# Editing an antibody Fv against a vibriobactin-specific isochorismatase

The starting design is an antibody Fv that sits across helices and loops of a vibriobactin-specific isochorismatase from Rhodobacterales, possibly just one domain of that protein. No binding measurements are involved here; every structure and outcome is computed.

Target sequence: MTGQLTLEIMRRDIAEALRMPPEEIADDNHLGDLGLDSVALMQLLMRWEELQPSIEPAHLYEAETLAEWWAIVQAGRA

Starting design: VH: EVQLVESGGGLVQPGGSLRLSCAASGFTFSDFNMHWVRQAPGKGLEWVARIRNVANIINYADSVKGRFTISADTSKNTAYLQMNSLRAEDTAVYYCARTVKLGLRLFILYWGQGTLVTVSS VL: DIQMTQSPSSLSASVGDRVTITCRASQDISKYFAWYQQKPGKAPKLLIYSVDNLQSGVPSRFSGSGSGTDFTLTISSLQPEDFATYYCQQHRTSRYTFGQGTKVEIK

A model of the two together, with the target as the first chain:
């Protein structure tokens, strides 16, 4: 339950980091355009790895959108 | 040193098929997006397809969707472009390419030297 | 798809000239924009990324500017090795597109 990373947890966490409503974070938005910087990105990746230790942060680094991050998180559950 | 080497180009008749290969070295293949970009003789660049193999994220240009299939074999560090139902307008030099993240954005940085595909009767 | 329109399609210039090439996107692409140089028989080479950042090894006579939909490549003093075709490219969406190219030829 706790420790299960979901798309909506990721959306909420991004929204909090950007001080935006979650509904303004589209799956295909480039998160750098919304103001996400490298420090915030690394903090998010660390938080998500804590929730789902199977995540490989290097794989998430080479992605730009919430949809891509979510696809990588889902692939890592196998 | 990052290297990309395309192969498999040649002469093929309309309606035929061809498989291109892109042998990669000098990097961890599963970490990166791989792309195919083509250029018809005397014409500009046209993006064709990309694959992010670890998550099976694949996108195609409309001009090739349904006819071309991009794939990858991580154990061989090789990307492929299967081209079916070839048309004269598919005649081009085909480059494979790899992105790099510069800042927060991905850019195509590494290119192979290309392989020529000629579709002609 | 996002259309990228370059202007001019070709130009003739002399060594030492200041050359300006423009590119317009059909919609806002933020800074998901690059300039490539291609010489005959060679693969394209990344010149400028994120609108105005020079890639490693690119001479300082090259510069980029613009935002959103309108972008400019400038060569402040054209050199013999700069005669090539230049492409703009957007990667804001999952389906990348290039401009049609601008050929820079010796006058």
């Amino acid at each position: 339950m706790t420790g299960q990373l979901t798309l909506e947890i990721m959306r909420r966490d991004i929204a909090e980091a950007l001080r935006m409503p979650p509904e303004e974070i589209a799956d295909d938005n480039h998160l750098g355009d919304l103001g996400l910087d490298s420090v915030a990105l690394m903090q998010l990746l660390m938080r998500w790895e804590e929730l789902q230790p199977s995540i490989e942060p290097a794989h998430l680094y080479e992605a730009e959108t919430l949809a891509e991050w979510w696809a990588i998180v889902q692939a890592g559950r196998a | 040193e990052v290297q990309l080497v395309e192969s498999g180009g040649g002469l093929v008749q309309p309606g035929g098929s061809l498989r291109l290969s892109c042998a990669a070295s000098g990097f961890t293949f599963s970490d990166f997006n791989m792309h195919w970009v083509r250029q018809a003789p005397g014409k500009g660049l046209e993006w064709v397809a990309r694959i992010r193999n670890v998550a099976n994220i694949i996108n195609y240009a409309d001009s090739v969707k349904g006819r071309f299939t991009i794939s990858a074999d991580t154990s061989k560090n090789t990307a492929y472009l299967q081209m079916n139902s070839l048309r004269a307008e598919d005649t081009a030099v085909y480059y494979c390419a790899r992105t790099v993240k510069l800042g927060l954005r991905l850019f195509i940085l590494y290119w192979g030297q290309g392989t020529l595909v000629t579709v002609s009767s | 798809d996002i259309q990228m329109t370059q202007s001019p399609s070709s130009l003739s210039a002399s060594v030492g000239d200041r050359v300006t090439i423009t590119c317009r996107a059909s919609q806002d692409i933020s800074k998901y924009f690059a300039w490539y140089q291609q010489k005959p028989g060679k693969a394209p080479k990344l010149l400028i990324y994120s609108v105005d950042n020079l890639q490693s090894g690119v001479p300082s006579r090259f510069s980029g500017s613009g935002s959103g939909t309108d972008f400019t490549l400038t060569i402040s003093s054209l050199q013999p090795e700069d005669f090539a075709t230049y492409y703009c490219q957007q990667h804001r969406t999952s389906r990348y597109t290039f401009g049609q190219g601008t050929k820079v030829e010796i006058k």

Numbering runs sequentially along each chain rather than following an antibody scheme. The heavy chain makes most of the contacts. Its CDR-H2 lies against target H59, E68, A71 and I72, while CDR-H3 spans target Y61 through E64 and reaches D37. The light chain meets target H30 and D33. Each round edits the best design so far, the incumbent, and is judged against it.

## CDR-H3 and its neighboring loops

Round 1 tries heavy-chain L104M, where the leucine rests against target D37. Here's the takeaway: predicted binding improves. The methionine keeps D37 and also reaches target G32, L36 and L41. Its longer, unbranched side chain probably settles into a nonpolar patch that leucine cannot reach. L104M joins the incumbent.

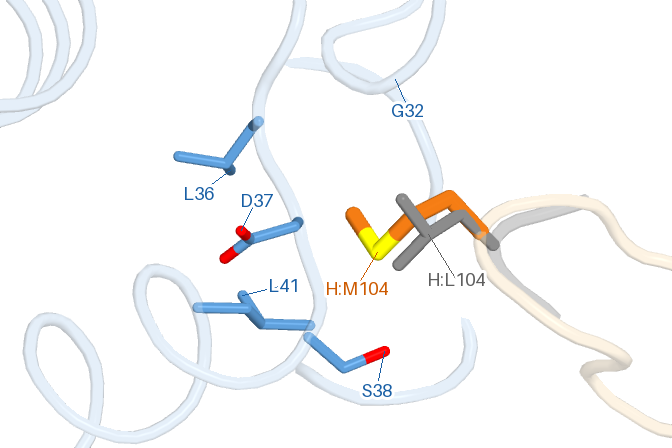
Heavy-chain L104M, with the old side chain in gray, the new one in orange, and target G32, L36, D37, S38 and L41 in blue. Here and below, any dashes link polar atoms that lie close in one sampled model; a bond that most other predictions lack is treated as absent in the text.

Round 2 tries heavy-chain L106I. The leucine lies against target E62 and E64, and its backbone hydrogen-bonds to E64. The predicted effect on binding is negative. Isoleucine keeps all of that and adds target A63, so the contacts don't explain the loss. Branching closer to the backbone may suit this loop less well. L106 stays.

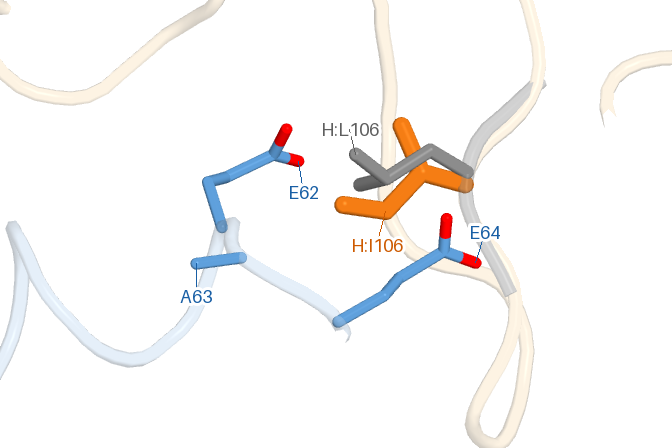
Heavy-chain L106I beside target E62, A63 and E64.

Round 3 pairs heavy-chain V54Y/L106Q. V54 touches target H59, and L106 sits at target E62 and E64. The model expects binding to fall sharply. It cannot place the antibody reliably, so there are no new contacts to read. Tyrosine may crowd H59, or glutamine may be a poor substitute for leucine's nonpolar surface. Neither edit is kept.

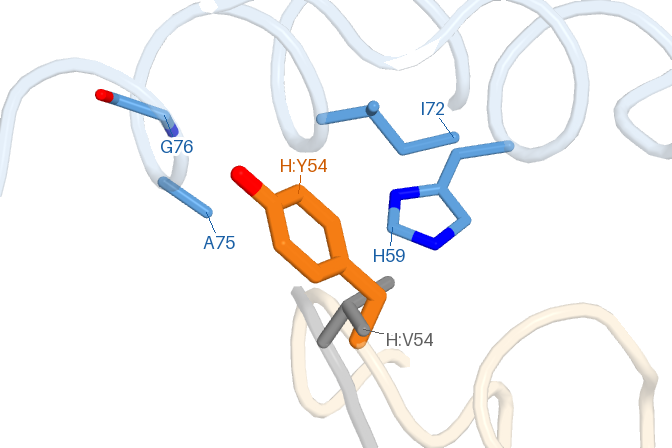
Heavy-chain V54Y with target H59, I72, A75 and G76.

Round 4 tries heavy-chain V54T/K101R. Besides the valine's contact with target H59, this involves a lysine that lies along target Y61, hydrogen-bonds to the backbone of Y61 and A63, and uses its own backbone to bond to target E62. If I had to sum up the prediction, it'd be much worse. No dependable complex emerges. Arginine keeps the charge, but its broad tip may not fit the lysine's site, and threonine makes position 54 more polar. Either could matter, and both are dropped.

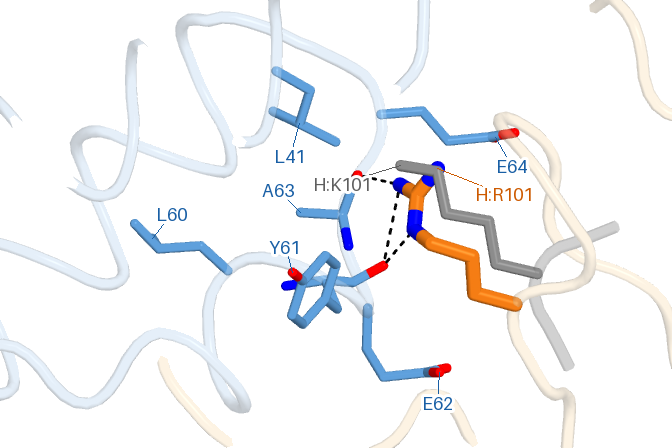
Heavy-chain K101R with target L41 and L60 through E64.

Round 5 tries heavy-chain R52D/T99Y. In the incumbent, R52 leans on target H59 and hydrogen-bonds to the backbone of H59 and E62, while T99 hydrogen-bonds to target E62. The takeaway is that predicted binding deteriorates badly, and the docking becomes uncertain. Aspartate would bring a short, negative side chain toward an acidic surface, and tyrosine would put a large ring where a small hydroxyl group serves. The pair is discarded with the blame unresolved.

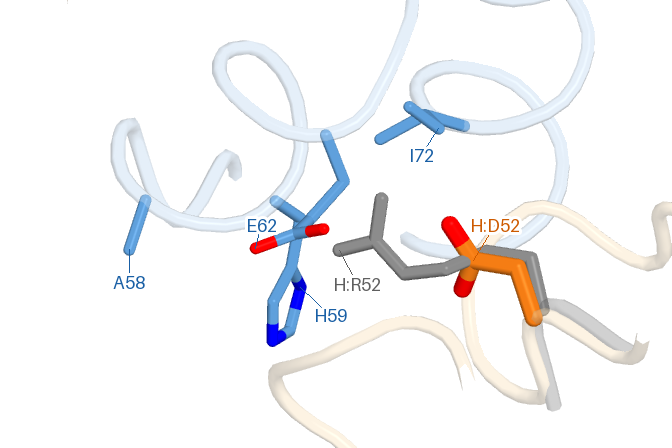
Heavy-chain R52D with target A58, H59, E62 and I72.

## The light-chain edge and the heavy-chain loops

Round 6 tries light-chain R92K. The arginine forms a salt bridge with target D33, and its backbone hydrogen-bonds to target H30. The predicted effect is neutral. Lysine keeps the backbone bond and rests against H30 but loses the salt bridge, while light-chain Y32 gains a hydrogen bond to D33. These changes plausibly offset each other. The incumbent is unchanged.

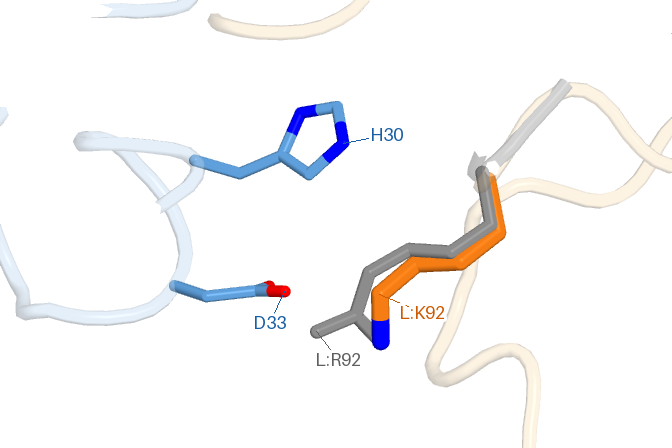
Light-chain R92K near target H30 and D33.

Round 7 combines heavy-chain L106F with light-chain S30G. The leucine contacts target E62 and E64, and the serine hydrogen-bonds to target D33. The model expects binding to drop steeply and finds no trustworthy arrangement. Glycine removes the hydroxyl that D33 was using, and phenylalanine may be too bulky for position 106. Their contributions can't be separated, and neither goes forward.

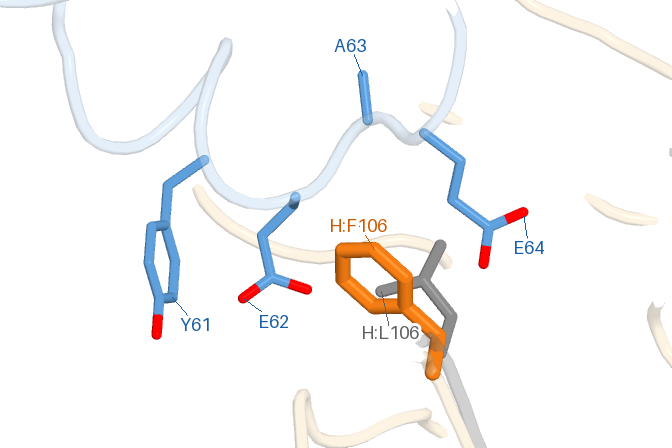
Heavy-chain L106F beside target Y61 through E64.

Round 8 tries heavy-chain D31E, where the aspartate only grazes target A58, H59 and E62. In a word, the prediction is neutral. Glutamate settles against A58. Heavy-chain S30 picks up H59 and heavy-chain N33 gains hydrogen bonds to E62, but heavy-chain R52 loses its H59 packing, and both it and heavy-chain K101 lose bonds to E62. It looks like an even trade, with the negative charge still in place. D31 is retained.

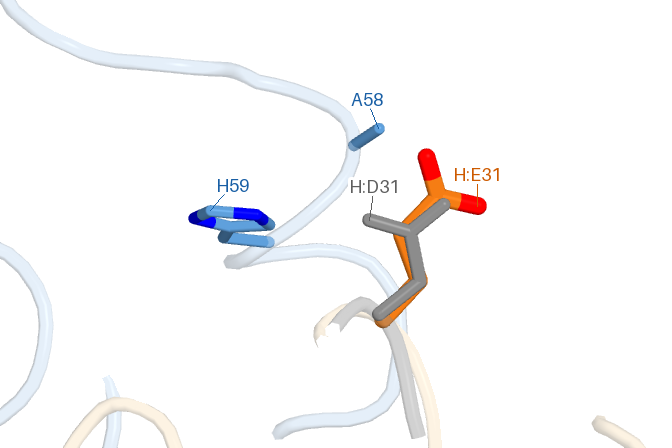
Heavy-chain D31E near target A58 and H59.

Round 9 tries heavy-chain G103K/M104F. The glycine brushes target S38, and the methionine covers target G32, L36, D37 and L41. The takeaway is a large predicted loss of binding, with no credible placement. The loop may need glycine's flexibility, or a rigid ring may not follow the surface as methionine does. Both edits are left behind.

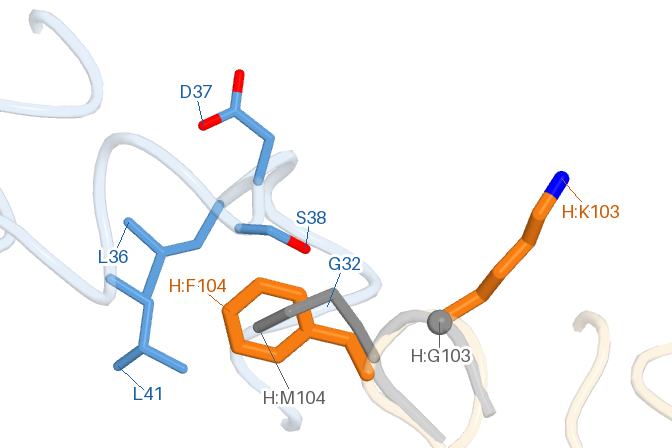
Heavy-chain G103K/M104F with target G32, L36, D37, S38 and L41.

Round 10 combines heavy-chain R50E with light-chain H91G. R50 forms a salt bridge with target E68, while H91 makes only glancing contact with target H30 and E64. The predicted effect is strongly negative, and the complex is too uncertain to inspect. Turning a salt bridge into two facing acids is the obvious suspect, although glycine could also loosen CDR-L3. The incumbent stands.

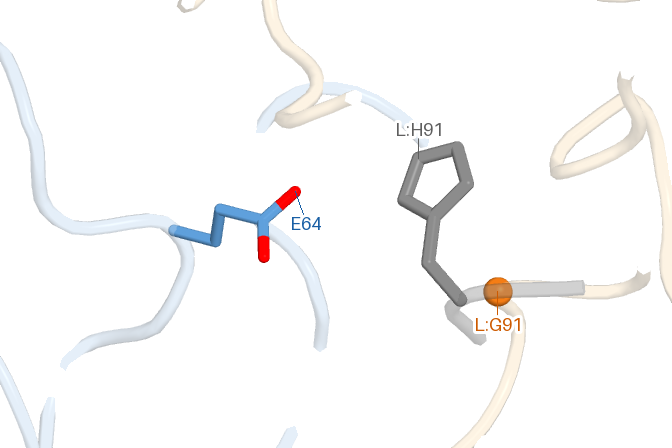
Light-chain H91G near target E64.

Round 11 tries heavy-chain V54L/L106F, changing the valine at target H59 and the leucine at target E62 and E64. The model expects binding to fall a long way, again without a reliable structure. Both residues stay nonpolar but grow, so crowding is plausible. L106F has now appeared in two pairs with this result, which is suggestive, but it hasn't been tested alone. Neither edit is kept.

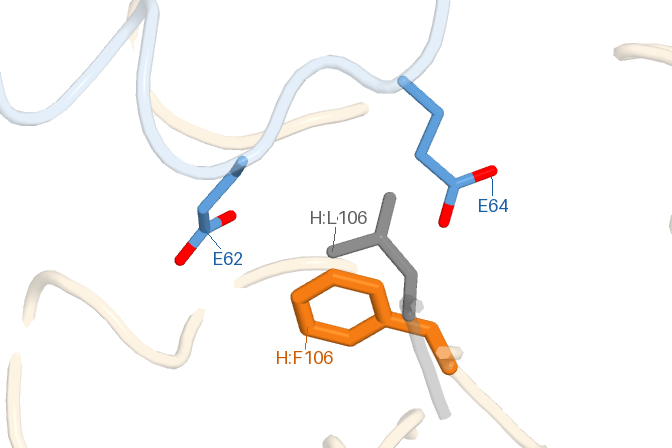
Heavy-chain L106F beside target E62 and E64.

## Around target H59, H30 and D33

Round 12 combines heavy-chain D31N with light-chain Y32T. The aspartate skims target A58, H59 and E62, while the tyrosine lies against target H30 and D33 and hydrogen-bonds to H30. If I had to sum up the prediction in a word, it'd be better. N31 hydrogen-bonds to H59, and T32 makes only faint contact with H30 and D33.

Nearby, heavy-chain R105 now rests on target H30 and light-chain H91 hydrogen-bonds to target E64. Heavy-chain K101 and light-chain R92 lose their backbone bonds to target E62 and H30, respectively. Removing a negative charge near E62 may help, as may clearing room for R105, but neither edit can claim the gain alone. Both enter the incumbent.

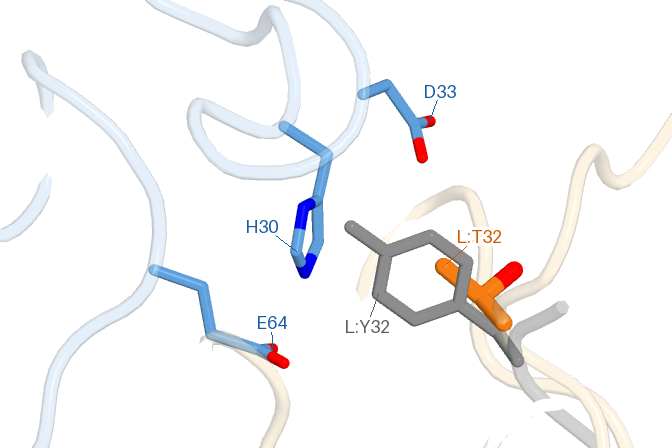
Light-chain Y32T with target H30, D33 and E64.

Round 13 combines heavy-chain N53S with light-chain R92K. N53 has no consistent contact with the target, and R92 forms a salt bridge with target D33. The takeaway is that predicted binding improves. S53 also stays clear of the target, K92 keeps the salt bridge this time, and heavy-chain V54 gains contact with target I72. Serine might let CDR-H2 settle closer. R92K was neutral in round 6, but its surroundings have since changed, so the credit stays with the pair. Both carry forward.

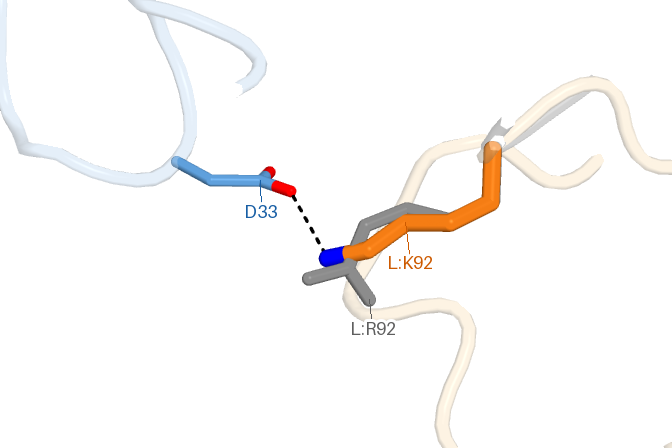
Light-chain R92K near target D33.

Round 14 tries heavy-chain F32L/R105K. F32 lies against target E62, while R105 rests on target H30 and forms a salt bridge with target D33. The predicted effect is severely negative, leaving no convincing binding geometry. Both swaps look conservative, yet each removes a flat group, an aromatic ring or a guanidinium, whose shape may matter here. The pair is dropped.

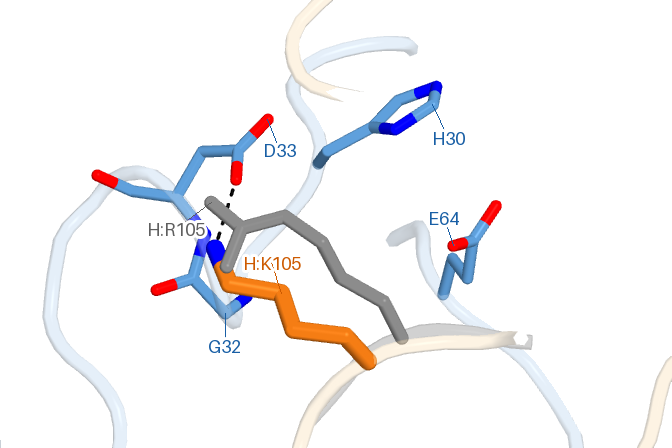
Heavy-chain R105K with target H30, G32, D33 and E64.

Round 15 tries heavy-chain N31H/K101W. In this incumbent, N31 only brushes target A58, H59 and E62. K101 still lies along target Y61 and bonds to the backbone of Y61 and A63. The model expects binding to fall heavily and cannot settle on a complex. Tryptophan lacks lysine's slim, charged tip, and a snug lysine site would fit round 4 too, though histidine's role can't be excluded. The incumbent keeps N31 and K101.

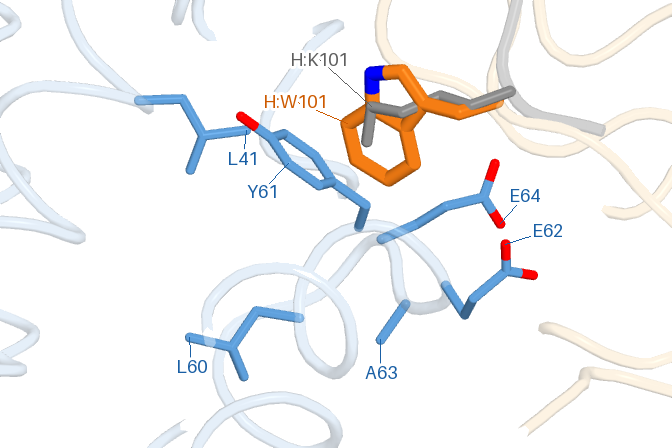
Heavy-chain K101W with target L41 and L60 through E64.

## CDR-L3 and CDR-L2

Round 16 tries light-chain H91N, where the histidine hydrogen-bonds to target E64. In a word, the prediction is better. N91 itself makes no lasting target contact. Heavy-chain N31 now rests against target A58, and heavy-chain N33 bonds to target E62 through both backbone and side chain. Heavy-chain N33 and R52 lose bonds to the E62 backbone, and heavy-chain I57 leaves target A71. The smaller residue may let the heavy chain reseat, although these contacts don't clearly explain the gain. H91N joins the incumbent.

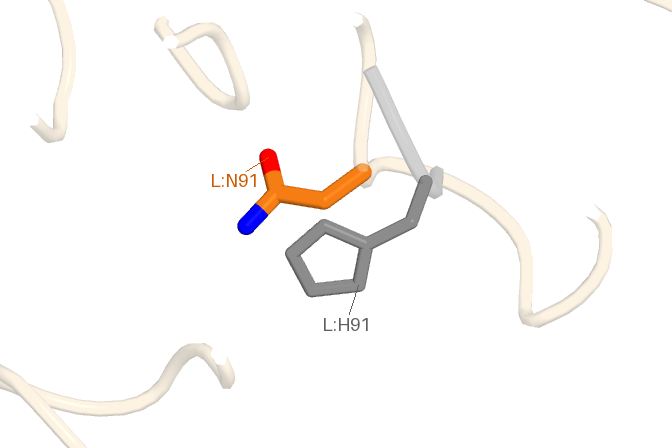
Light-chain H91N, with the old binder laid onto the new pose and no target residue close enough to draw.

Round 17 tries light-chain Q55L, at a glutamine with no regular target contact. The takeaway is that predicted binding holds steady. Leucine doesn't engage the target either, which probably explains the indifference. Q55 stays.

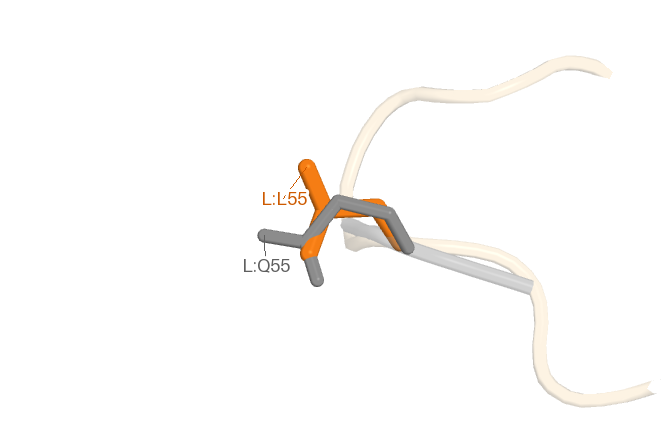
Light-chain Q55L, with no target residue near enough to be shown.

## The whole interface

The best design is the one from round 16, carrying heavy-chain D31N/N53S/L104M and light-chain Y32T/H91N/R92K. It is predicted to bind far better than the start, and its interface is modelled with confidence.

Final design: VH: EVQLVESGGGLVQPGGSLRLSCAASGFTFSNFNMHWVRQAPGKGLEWVARIRSVANIINYADSVKGRFTISADTSKNTAYLQMNSLRAEDTAVYYCARTVKLGMRLFILYWGQGTLVTVSS VL: DIQMTQSPSSLSASVGDRVTITCRASQDISKTFAWYQQKPGKAPKLLIYSVDNLQSGVPSRFSGSGSGTDFTLTISSLQPEDFATYYCQQNKTSRYTFGQGTKVEIK

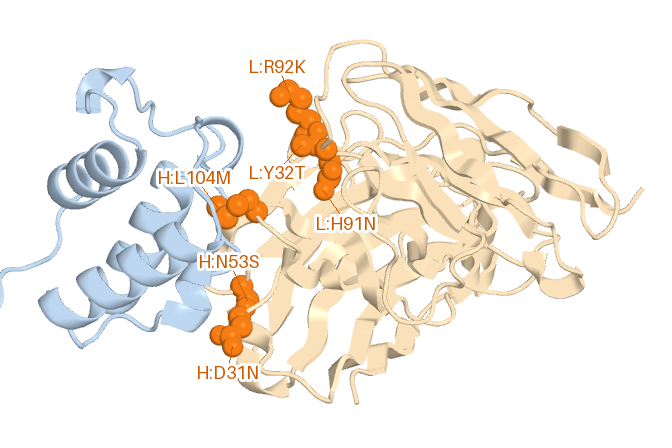
The whole final complex, with the target in pale blue, the binder in pale orange, and side chains that differ from the start as orange spheres.

The predictions favor positive side chains facing the target's acids: heavy-chain R50 at E68, and heavy-chain R105 and light-chain K92 at D33, with R105 also engaging target H30. Long basic residues suit the target's exposed backbone too, with heavy-chain R52 at H59 and K101 at Y61. Target E62 is a hub, held by small hydrogen-bonding groups at heavy-chain N33 and T99 and flanked by heavy-chain F32 and L106.

For packing, they favor flexible methionine at heavy-chain 104, against target L36 and L41, and leucine over isoleucine at heavy-chain 106. Compact heavy-chain V54, A55 and I57 cover the surface around target I72. At the edges, the favored design has small, neutral polar residues at heavy-chain 31 and 53 and light-chain 32 and 91.

The predictions argue against replacing heavy-chain R50 or R52 with acids, adding bulk at heavy-chain 54, 99, 101, 103, 104 or 106, and assuming that lysine and arginine are interchangeable. Those warnings come from paired edits, so they mark likely risks without establishing the cost of any single substitution.